# Mutating a minibinder against the bacterial ribonuclease P protein

The target is the protein component of bacterial ribonuclease P.

Target sequence: MEQTLGKPERLNKRDFRYTKWAKAGRTPHFLLFKSKNEMSMKRFGVVVSRKVKGAVKRNRIKRLLREFFRLNKQLFGECVNYSVRVTRMPSSVTWDTVSREMQSLVVKAVKE

Starting binder sequence: NEEEEKEDLDPDAYMELVEIFWDLMEEFEELDEDLYDFFLRIYEEYVQSMTIRQFRAWLRFMRKVLAALQ

Here is the predicted structure of the unmutated complex.
């Protein structure tokens, strides 16, 4: 009997480095990448560009993006790793602004 | 050295280069289908084994090839 060992839905540093990412979409502040995985799960990770300053805002936007994934898994494809690179900090780092931009990004990337 | 080893595990360093790679690939897609396919094959085969320094060098080579086509 074979068991599929699940990985956490959150990508770690090695997951980022050893994944062959394909570009999936871009918005003013976010860049979305994807890669197939051989698991029966959706995985998600966030990287904030080192050009984006402010420890508090960097931590907050990571939390909001991870929460967006958790609450909106139905928008994301099965058996796919997703990563988001934050390339610019939104002027307002709130759930409303982050979730709206992310929803438009993911819906467009999936419809492709 | 320690800074190079640290950069090799830095997710932002890698993802920055991945962004550049796909920007270049969009240019090749319009100009030369065979070069697009070749660079894609190399990416899929080798990017996991390259260091960040090697990946940068490879992207510089791709830029030179692109400049020669334009």
């Amino acid at each position: 009997m074979e068991q599929t060992l699940g990985k956490p839905e959150r990508l770690n540093k090695r997951d980022f480095r050893y994944t062959k990412w394909a570009k999936a979409g871009r918005t003013p502040h976010f860049l979305l990448f994807k890669s197939k995985n051989e698991m029966s799960m959706k995985r998600f990770g966030v990287v904030v560009s080192r050009k984006v300053k402010g420890a508090v805002k960097r931590n907050r936007i990571k939390r909001l993006l991870r929460e967006f994934f958790r609450l909106n898994k139905q928008l994301f494809g099965e058996c796919v790793n997703y990563s988001v690179r934050v390339t610019r900090m939104p002027s307002s780092v709130t759930w409303d602004t982050v979730s709206r931009e992310m929803q438009s990004l993911v819906v467009k990337a999936v419809k492709e | 050295n320690e800074e190079e080893e640290k950069e090799d595990l830095d997710p932002d360093a890698y993802m920055e280069l991945v962004e550049i790679f796909w920007d270049l690939m969009e240019e090749f897609e319009e100009l030369d289908e065979d070069l697009y396919d070749f660079f894609l094959r190399i990416y899929e085969e080798y990017v996991q084994s390259m260091t960040i320094r090697q990946f940068r060098a490879w992207l510089r080579f791709m830029r030179k090839v692109l400049a020669a086509l334009q």

All structures and outcomes described here were predicted by computation, and none was measured in an experiment.

## Round 1

Applied to the starting design, aspartate 12 to isoleucine and alanine 13 to phenylalanine were together predicted to favor binding. Both sit in helix 2. Asp12 had formed salt bridges with the target's Arg50 and Arg85 and a hydrogen bond to the Arg50 backbone. Ile12 gave these up but stayed against the target's Val47 and Arg50, while Phe13 rested on the arginine that Ala13 had only grazed. Nonpolar cover for that valine and the arginine's aliphatic stem may have outweighed the lost charge pairs. The double mutant became the baseline.

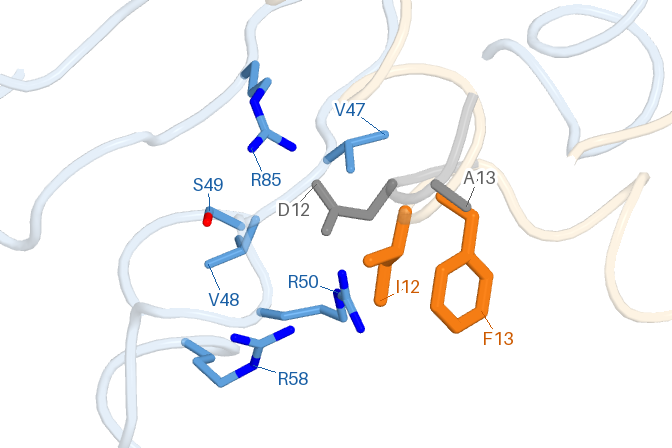
Aspartate 12 to isoleucine and alanine 13 to phenylalanine near the target's Val47, Arg50 and Arg85, with old side chains gray, new ones orange and target residues blue. Dashes in these pictures mark polar contacts in a single prediction; only those that persist from model to model count as bonds in the text.

## Round 2

When aspartate 8 to glutamate, valine 18 to phenylalanine and glutamate 19 to aspartate were introduced, predicted binding declined sharply. Glu8, in helix 1, gained a salt bridge to the target's Arg17. In helix 2, Phe18 added the target's Phe16 to its neighbors Trp21 and Phe33, while the shorter Asp19 kept the target's Arg85 but traded Arg26 and Leu31 for Arg50. The binder's Tyr14 and Trp22 lost their hydrogen bonds to the target backbone, suggesting that the helix had been unseated. The baseline stood.

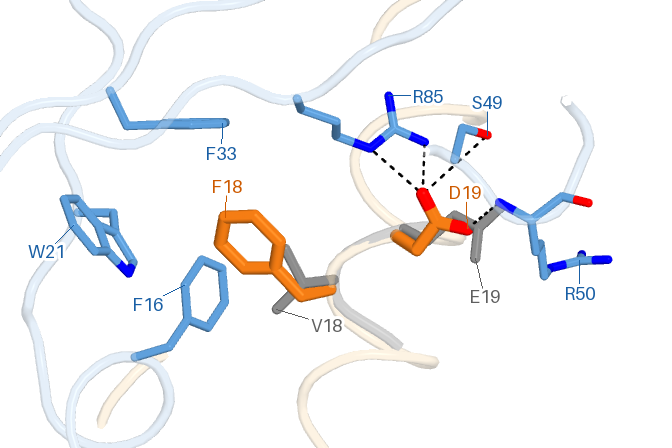
Glutamate 19 to aspartate and valine 18 to phenylalanine near the target's Phe16, Trp21, Phe33, Arg50 and Arg85, with the old binder overlaid on the new pose.

## Round 3

With glutamine 48 to aspartate, in helix 3, the binder was predicted to hold the target about as firmly. Gln48 had lain against the target's Tyr18 and Lys20 and hydrogen-bonded to the Tyr18 backbone. Asp48 still touched Tyr18 and formed a salt bridge with Lys20, but the hydrogen bond went, as did one between the binder's Glu44 and Lys20. Gain and losses apparently cancelled, and the mutation was not kept.

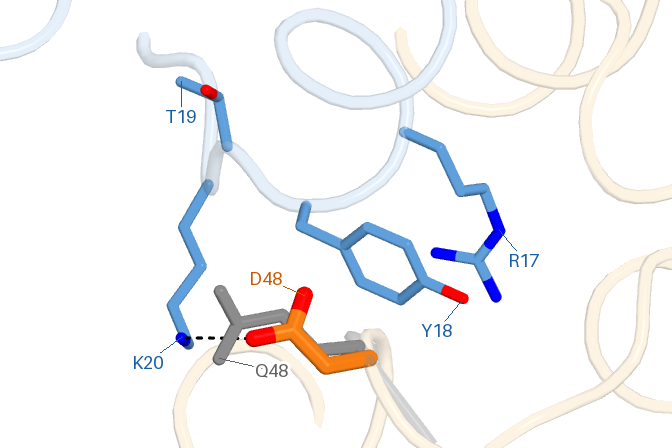
Glutamine 48 to aspartate beside the target's Tyr18, Thr19 and Lys20.

## Round 4

In the model, tyrosine 43 to asparagine, glutamate 44 to aspartate and glutamine 48 to arginine, all in helix 3, greatly lowered affinity. Tyr43 had leaned on the target's Lys20 and hydrogen-bonded to the Trp21 backbone, whereas Asn43 made no lasting contact. Asp44 touched Lys20 without the earlier hydrogen bond. Arg48 stretched along the target's Arg17 to Lys20, bringing positive charge to an already basic loop. Either that charge or the missing ring could have been costly, and all were discarded.

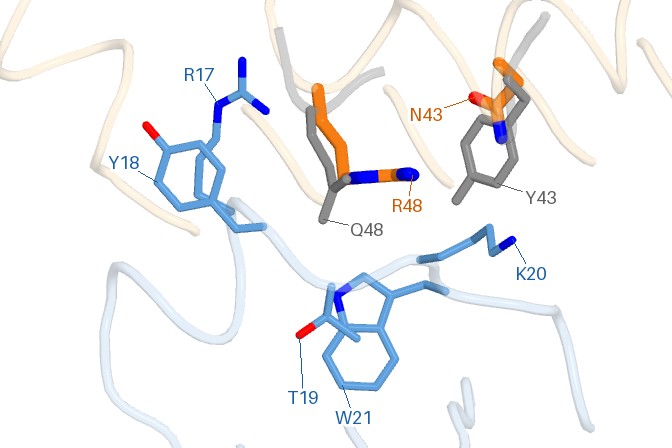
Glutamine 48 to arginine and tyrosine 43 to asparagine along the target's Arg17 to Trp21.

## Round 5

There was reason to expect that glutamine 48 to leucine made binding stronger. Leu48 could not hydrogen-bond to the target's Tyr18 backbone, but it nestled against Tyr18, Thr19 and Lys20. The aromatic ring and the lysine's carbon chain offer a nonpolar surface, which leucine probably covered without paying to strip water from a polar group. This variant became the baseline.

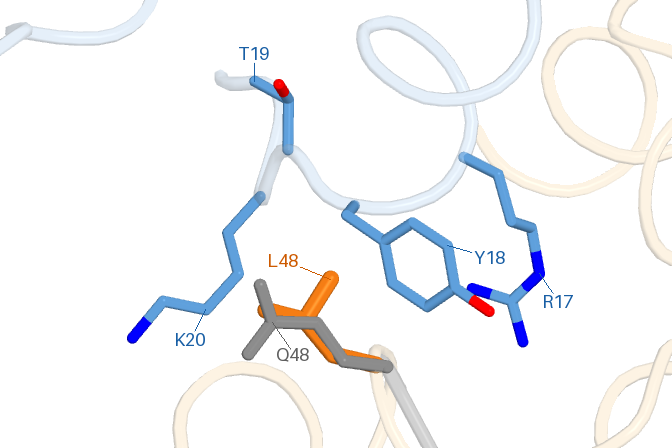
Glutamine 48 to leucine beside the target's Tyr18, Thr19 and Lys20.

## Round 6

The glutamate 19 to valine variant was predicted to perform worse than the baseline. From helix 2, Glu19 had reached across the target's Leu31 to pair with Arg26 and Arg85. Val19 touched Leu31 and Phe33 but could pair with neither arginine. The binder's Met15 also left the target's Val47, and its Val18 left Trp21. Nonpolar contact seemed a poor substitute for charge here, so Glu19 stayed.

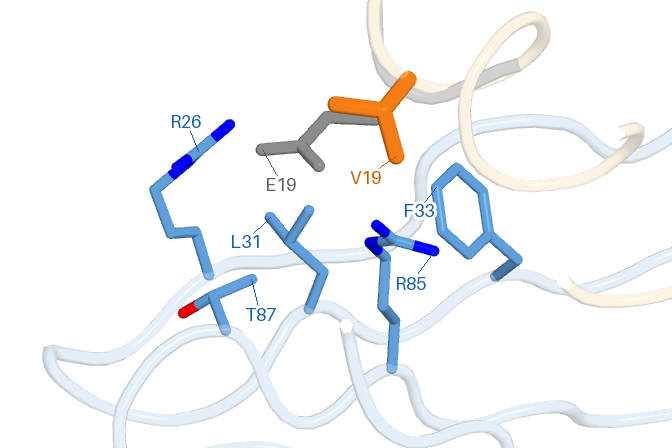
Glutamate 19 to valine among the target's Arg26, Leu31, Phe33 and Arg85.

## Round 7

Applied together, phenylalanine 13 to leucine, aspartate 23 to glycine and arginine 56 to leucine were roughly neutral for predicted binding. None of the new residues kept a consistent contact. Helix 2 lost the Phe13 contact with the target's Arg50 and the Asp23 salt bridge to Arg26, while helix 4 shed a positive charge close to Arg50. Relief of that repulsion may have offset the losses, or none of these interactions mattered much. The baseline was unchanged.

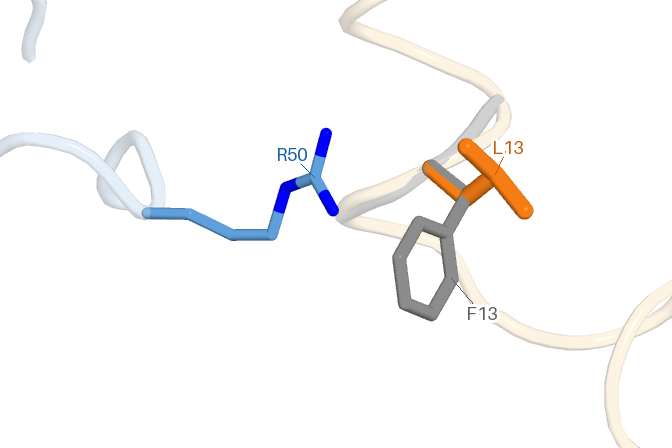
Phenylalanine 13 to leucine near the target's Arg50.

## Round 8

When isoleucine 12 to leucine and glutamate 44 to tyrosine entered the baseline, predicted binding fell steeply. Ile12 had sat against the target's Val47 and Arg50, and Glu44 had made a backbone hydrogen bond with Lys20. The variant could not be placed reliably on the target, so contacts cannot explain the result. Neither mutation was kept.

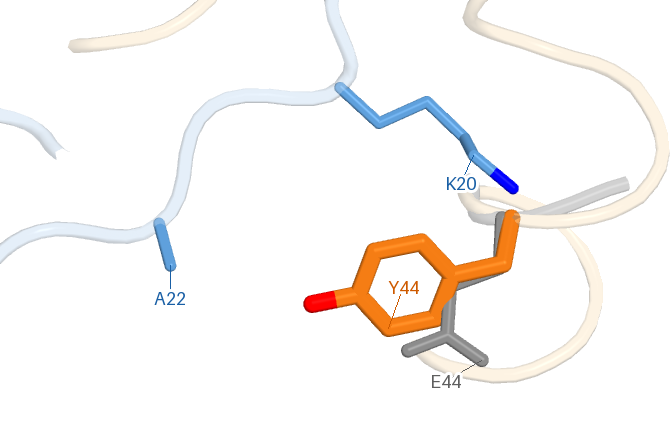
Glutamate 44 to tyrosine near the target's Lys20 and Ala22, with the variant overlaid on the baseline's pose.

## Round 9

With tyrosine 14 to histidine, glutamate 26 to methionine and tyrosine 43 to leucine, the modelled binder held the target far less firmly. Tyr14, in helix 2, had lain against the target's Phe16 and Arg17. Its hydrogen bond went to the Thr19 backbone and that of Tyr43 to the Trp21 backbone, while Glu26 paired with the target's Lys23. No trustworthy binding arrangement emerged. Losing both tyrosines was a plausible but unproven cause, and the variant was dropped.

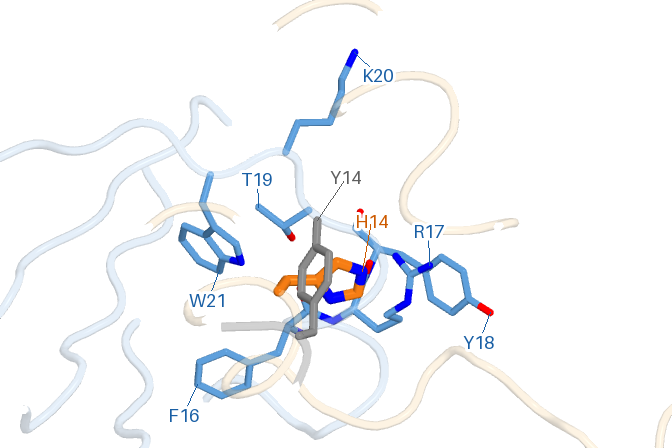
Tyrosine 14 to histidine near the target's Phe16, Arg17 and Thr19, with the variant overlaid on the baseline's pose.

## Round 10

According to the model, proline 11 to aspartate, isoleucine 12 to phenylalanine and valine 47 to aspartate probably lowered affinity severely. Pro11, early in helix 2, had touched the target's Lys13 and Phe16, with Ile12 against Arg50. The binder's Val47, in helix 3, had touched Lys20 and made a backbone hydrogen bond with Arg17. The new pose was too uncertain to interpret, though carboxylates may have been ill suited to these close nonpolar contacts. The baseline stood.

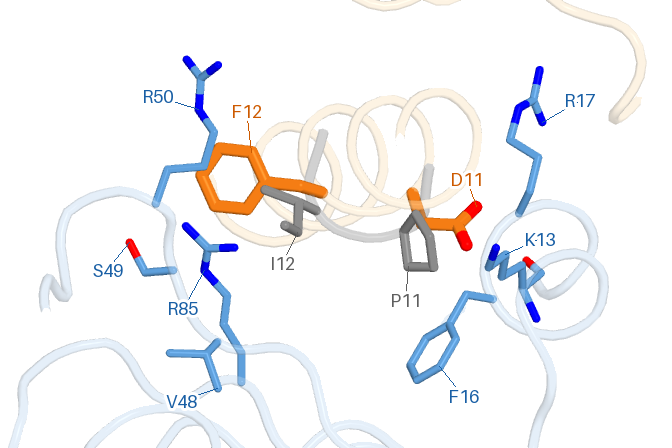
Isoleucine 12 to phenylalanine and proline 11 to aspartate near the target's Lys13, Phe16 and Arg50.

## Round 11

Isoleucine 12 to tyrosine, tyrosine 14 to tryptophan and glutamate 16 to glutamine, all in helix 2, could be expected to make binding much weaker. Tyr12 exchanged the target's Val47 for Ser49 while staying on Arg50. Trp14 kept the target's Arg17 but lost Phe16 and the Thr19 hydrogen bond, and neutral Gln16 lost the salt bridge to Arg50. The binder's Leu9 and Asp10 found new partners, but its Val47 let go, suggesting that the larger rings had shifted the fit. None was kept.

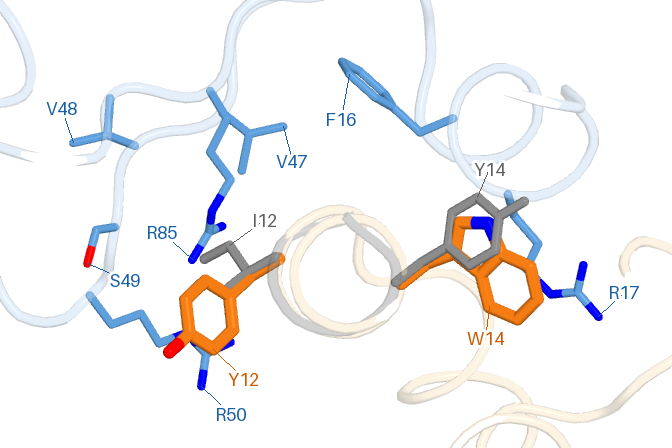
Isoleucine 12 to tyrosine and tyrosine 14 to tryptophan near the target's Phe16, Arg17, Val47, Ser49 and Arg50.

## Round 12

The glutamate 19 to isoleucine variant performed far worse than the baseline in the prediction. Ile19 touched the target's Leu31, Phe33 and Arg85, but the salt bridges to Arg26 and Arg85 were gone. As with valine, the binder's Met15 and Val18 lost contacts, and now its Val47 lost the Arg17 hydrogen bond too. A new salt bridge from the binder's Glu16 to Arg85 evidently did not compensate, and Glu19 was retained.

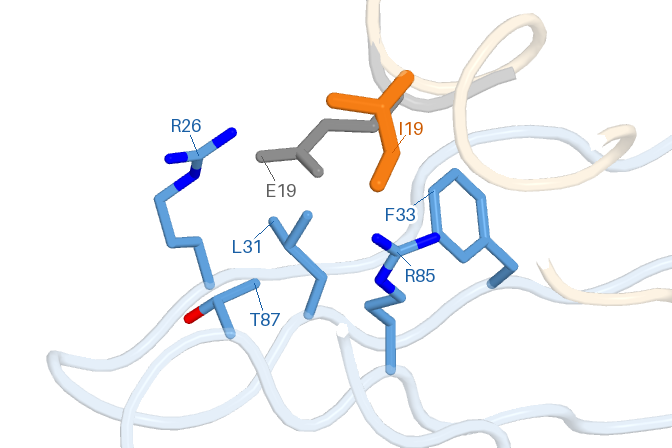
Glutamate 19 to isoleucine among the target's Arg26, Leu31, Phe33 and Arg85.

## Round 13

Applied alone, glutamate 44 to aspartate was computed to be about neutral for binding. The backbone hydrogen bond with the target's Lys20 survived the shorter side chain. This pointed toward the mutations at 43 and 48 as the likelier trouble in round 4. The baseline kept Glu44.

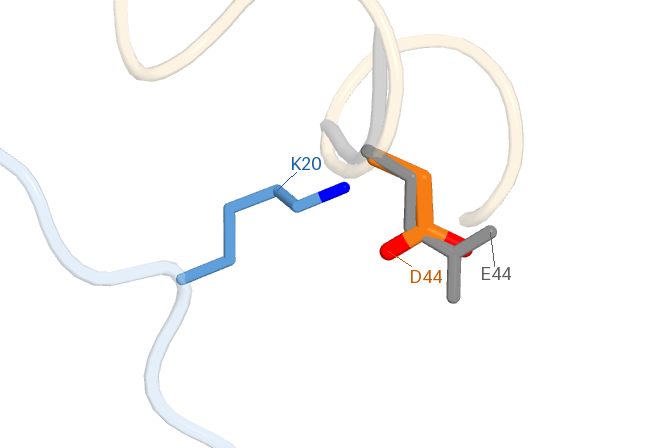
Glutamate 44 to aspartate beside the target's Lys20.

## Round 14

When glutamate 44 to glutamine was introduced, predicted binding held steady. The same hydrogen bond with the target's Lys20 persisted, so the negative charge appeared to contribute little despite the nearby lysine. Again the baseline was unchanged.

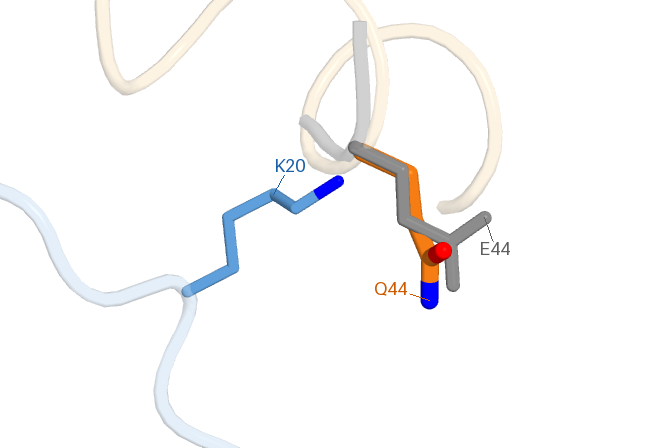
Glutamate 44 to glutamine beside the target's Lys20.

## Round 15

With aspartate 8 to glutamate, phenylalanine 13 to valine and methionine 50 to glutamine, the binder was predicted to hold the target more firmly. Asp8 had hardly reached the target's Arg17, but the longer Glu8 formed a salt bridge with it. Gln50, in the loop after helix 3, preserved the backbone hydrogen bond with that arginine, and the binder's Leu9 settled against it. Val13 only skimmed the target's Arg50. The binder's Tyr14 gained contact with Trp21, while Tyr43 drew away from Lys20. A tighter enclosure of Arg17 was a plausible explanation, although no mutation was tested alone. All three entered the baseline.

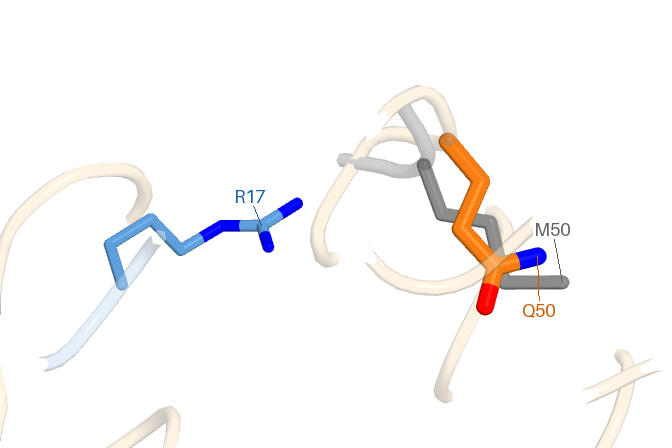
Methionine 50 to glutamine beside the target's Arg17.

## Round 16

In the model, glutamate 8 to tyrosine, tyrosine 14 to phenylalanine and leucine 48 to alanine greatly reduced affinity. Tyr8 could not form the salt bridge to the target's Arg17. Phe14 stayed against the target's Phe16 and Arg17, but lost Trp21 and, lacking a hydroxyl, the Thr19 hydrogen bond. Ala48 was too small to cover Tyr18 to Lys20. Each loosened the grip on the same stretch of target, so the blame could not be divided. The variant was discarded.

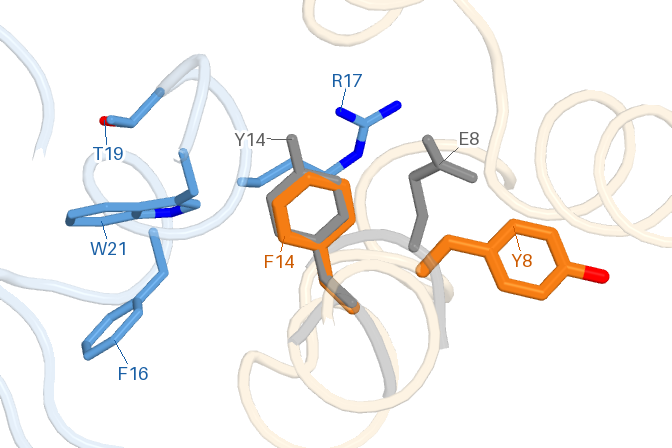
Tyrosine 14 to phenylalanine and glutamate 8 to tyrosine near the target's Phe16, Arg17, Thr19 and Trp21.

## What the predictions favor

The best design came from round 15 and carried Glu8, Ile12, Val13, Leu48 and Gln50. It was predicted to bind far better than the starting design, with a confidently modelled interface.

Final binder sequence: NEEEEKEELDPIVYMELVEIFWDLMEEFEELDEDLYDFFLRIYEEYVLSQTIRQFRAWLRFMRKVLAALQ

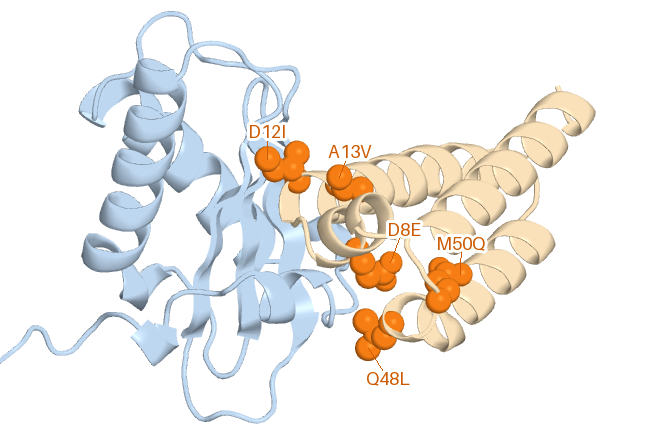
The whole final complex, with the target pale blue, the binder pale orange and side chains that differ from the start as orange spheres.

The predictions favored a nonpolar center bordered by well-placed acids. The binder's Pro11, Tyr14, Met15 and Val18 covered the target's Phe16, Trp21 and Phe33, with Ile12 on Val47 and Arg50. Tyr14, Trp22 and Tyr43 hydrogen-bonded to the backbone of the target's Thr19 and Trp21. Single mutations gave the clearest preferences: leucine at binder position 48, against the target's Tyr18 to Lys20, and glutamate at 19, reaching Arg26 and Arg85. Glutamate at 8, facing Arg17, was supported only in combination. Position 44 accepted glutamate, aspartate or glutamine, and position 13 did not seem to need a ring.

The predictions argued against branched nonpolar residues at 19. More tentatively, since these changes came in groups, they discouraged replacing Tyr14 or Tyr43, putting aromatic rings at 12 or 18, and using arginine or alanine at 48. Although the target's surface was strongly basic, acids seemed most useful where they reached particular arginines, with nonpolar contact preferred at 12 and 48.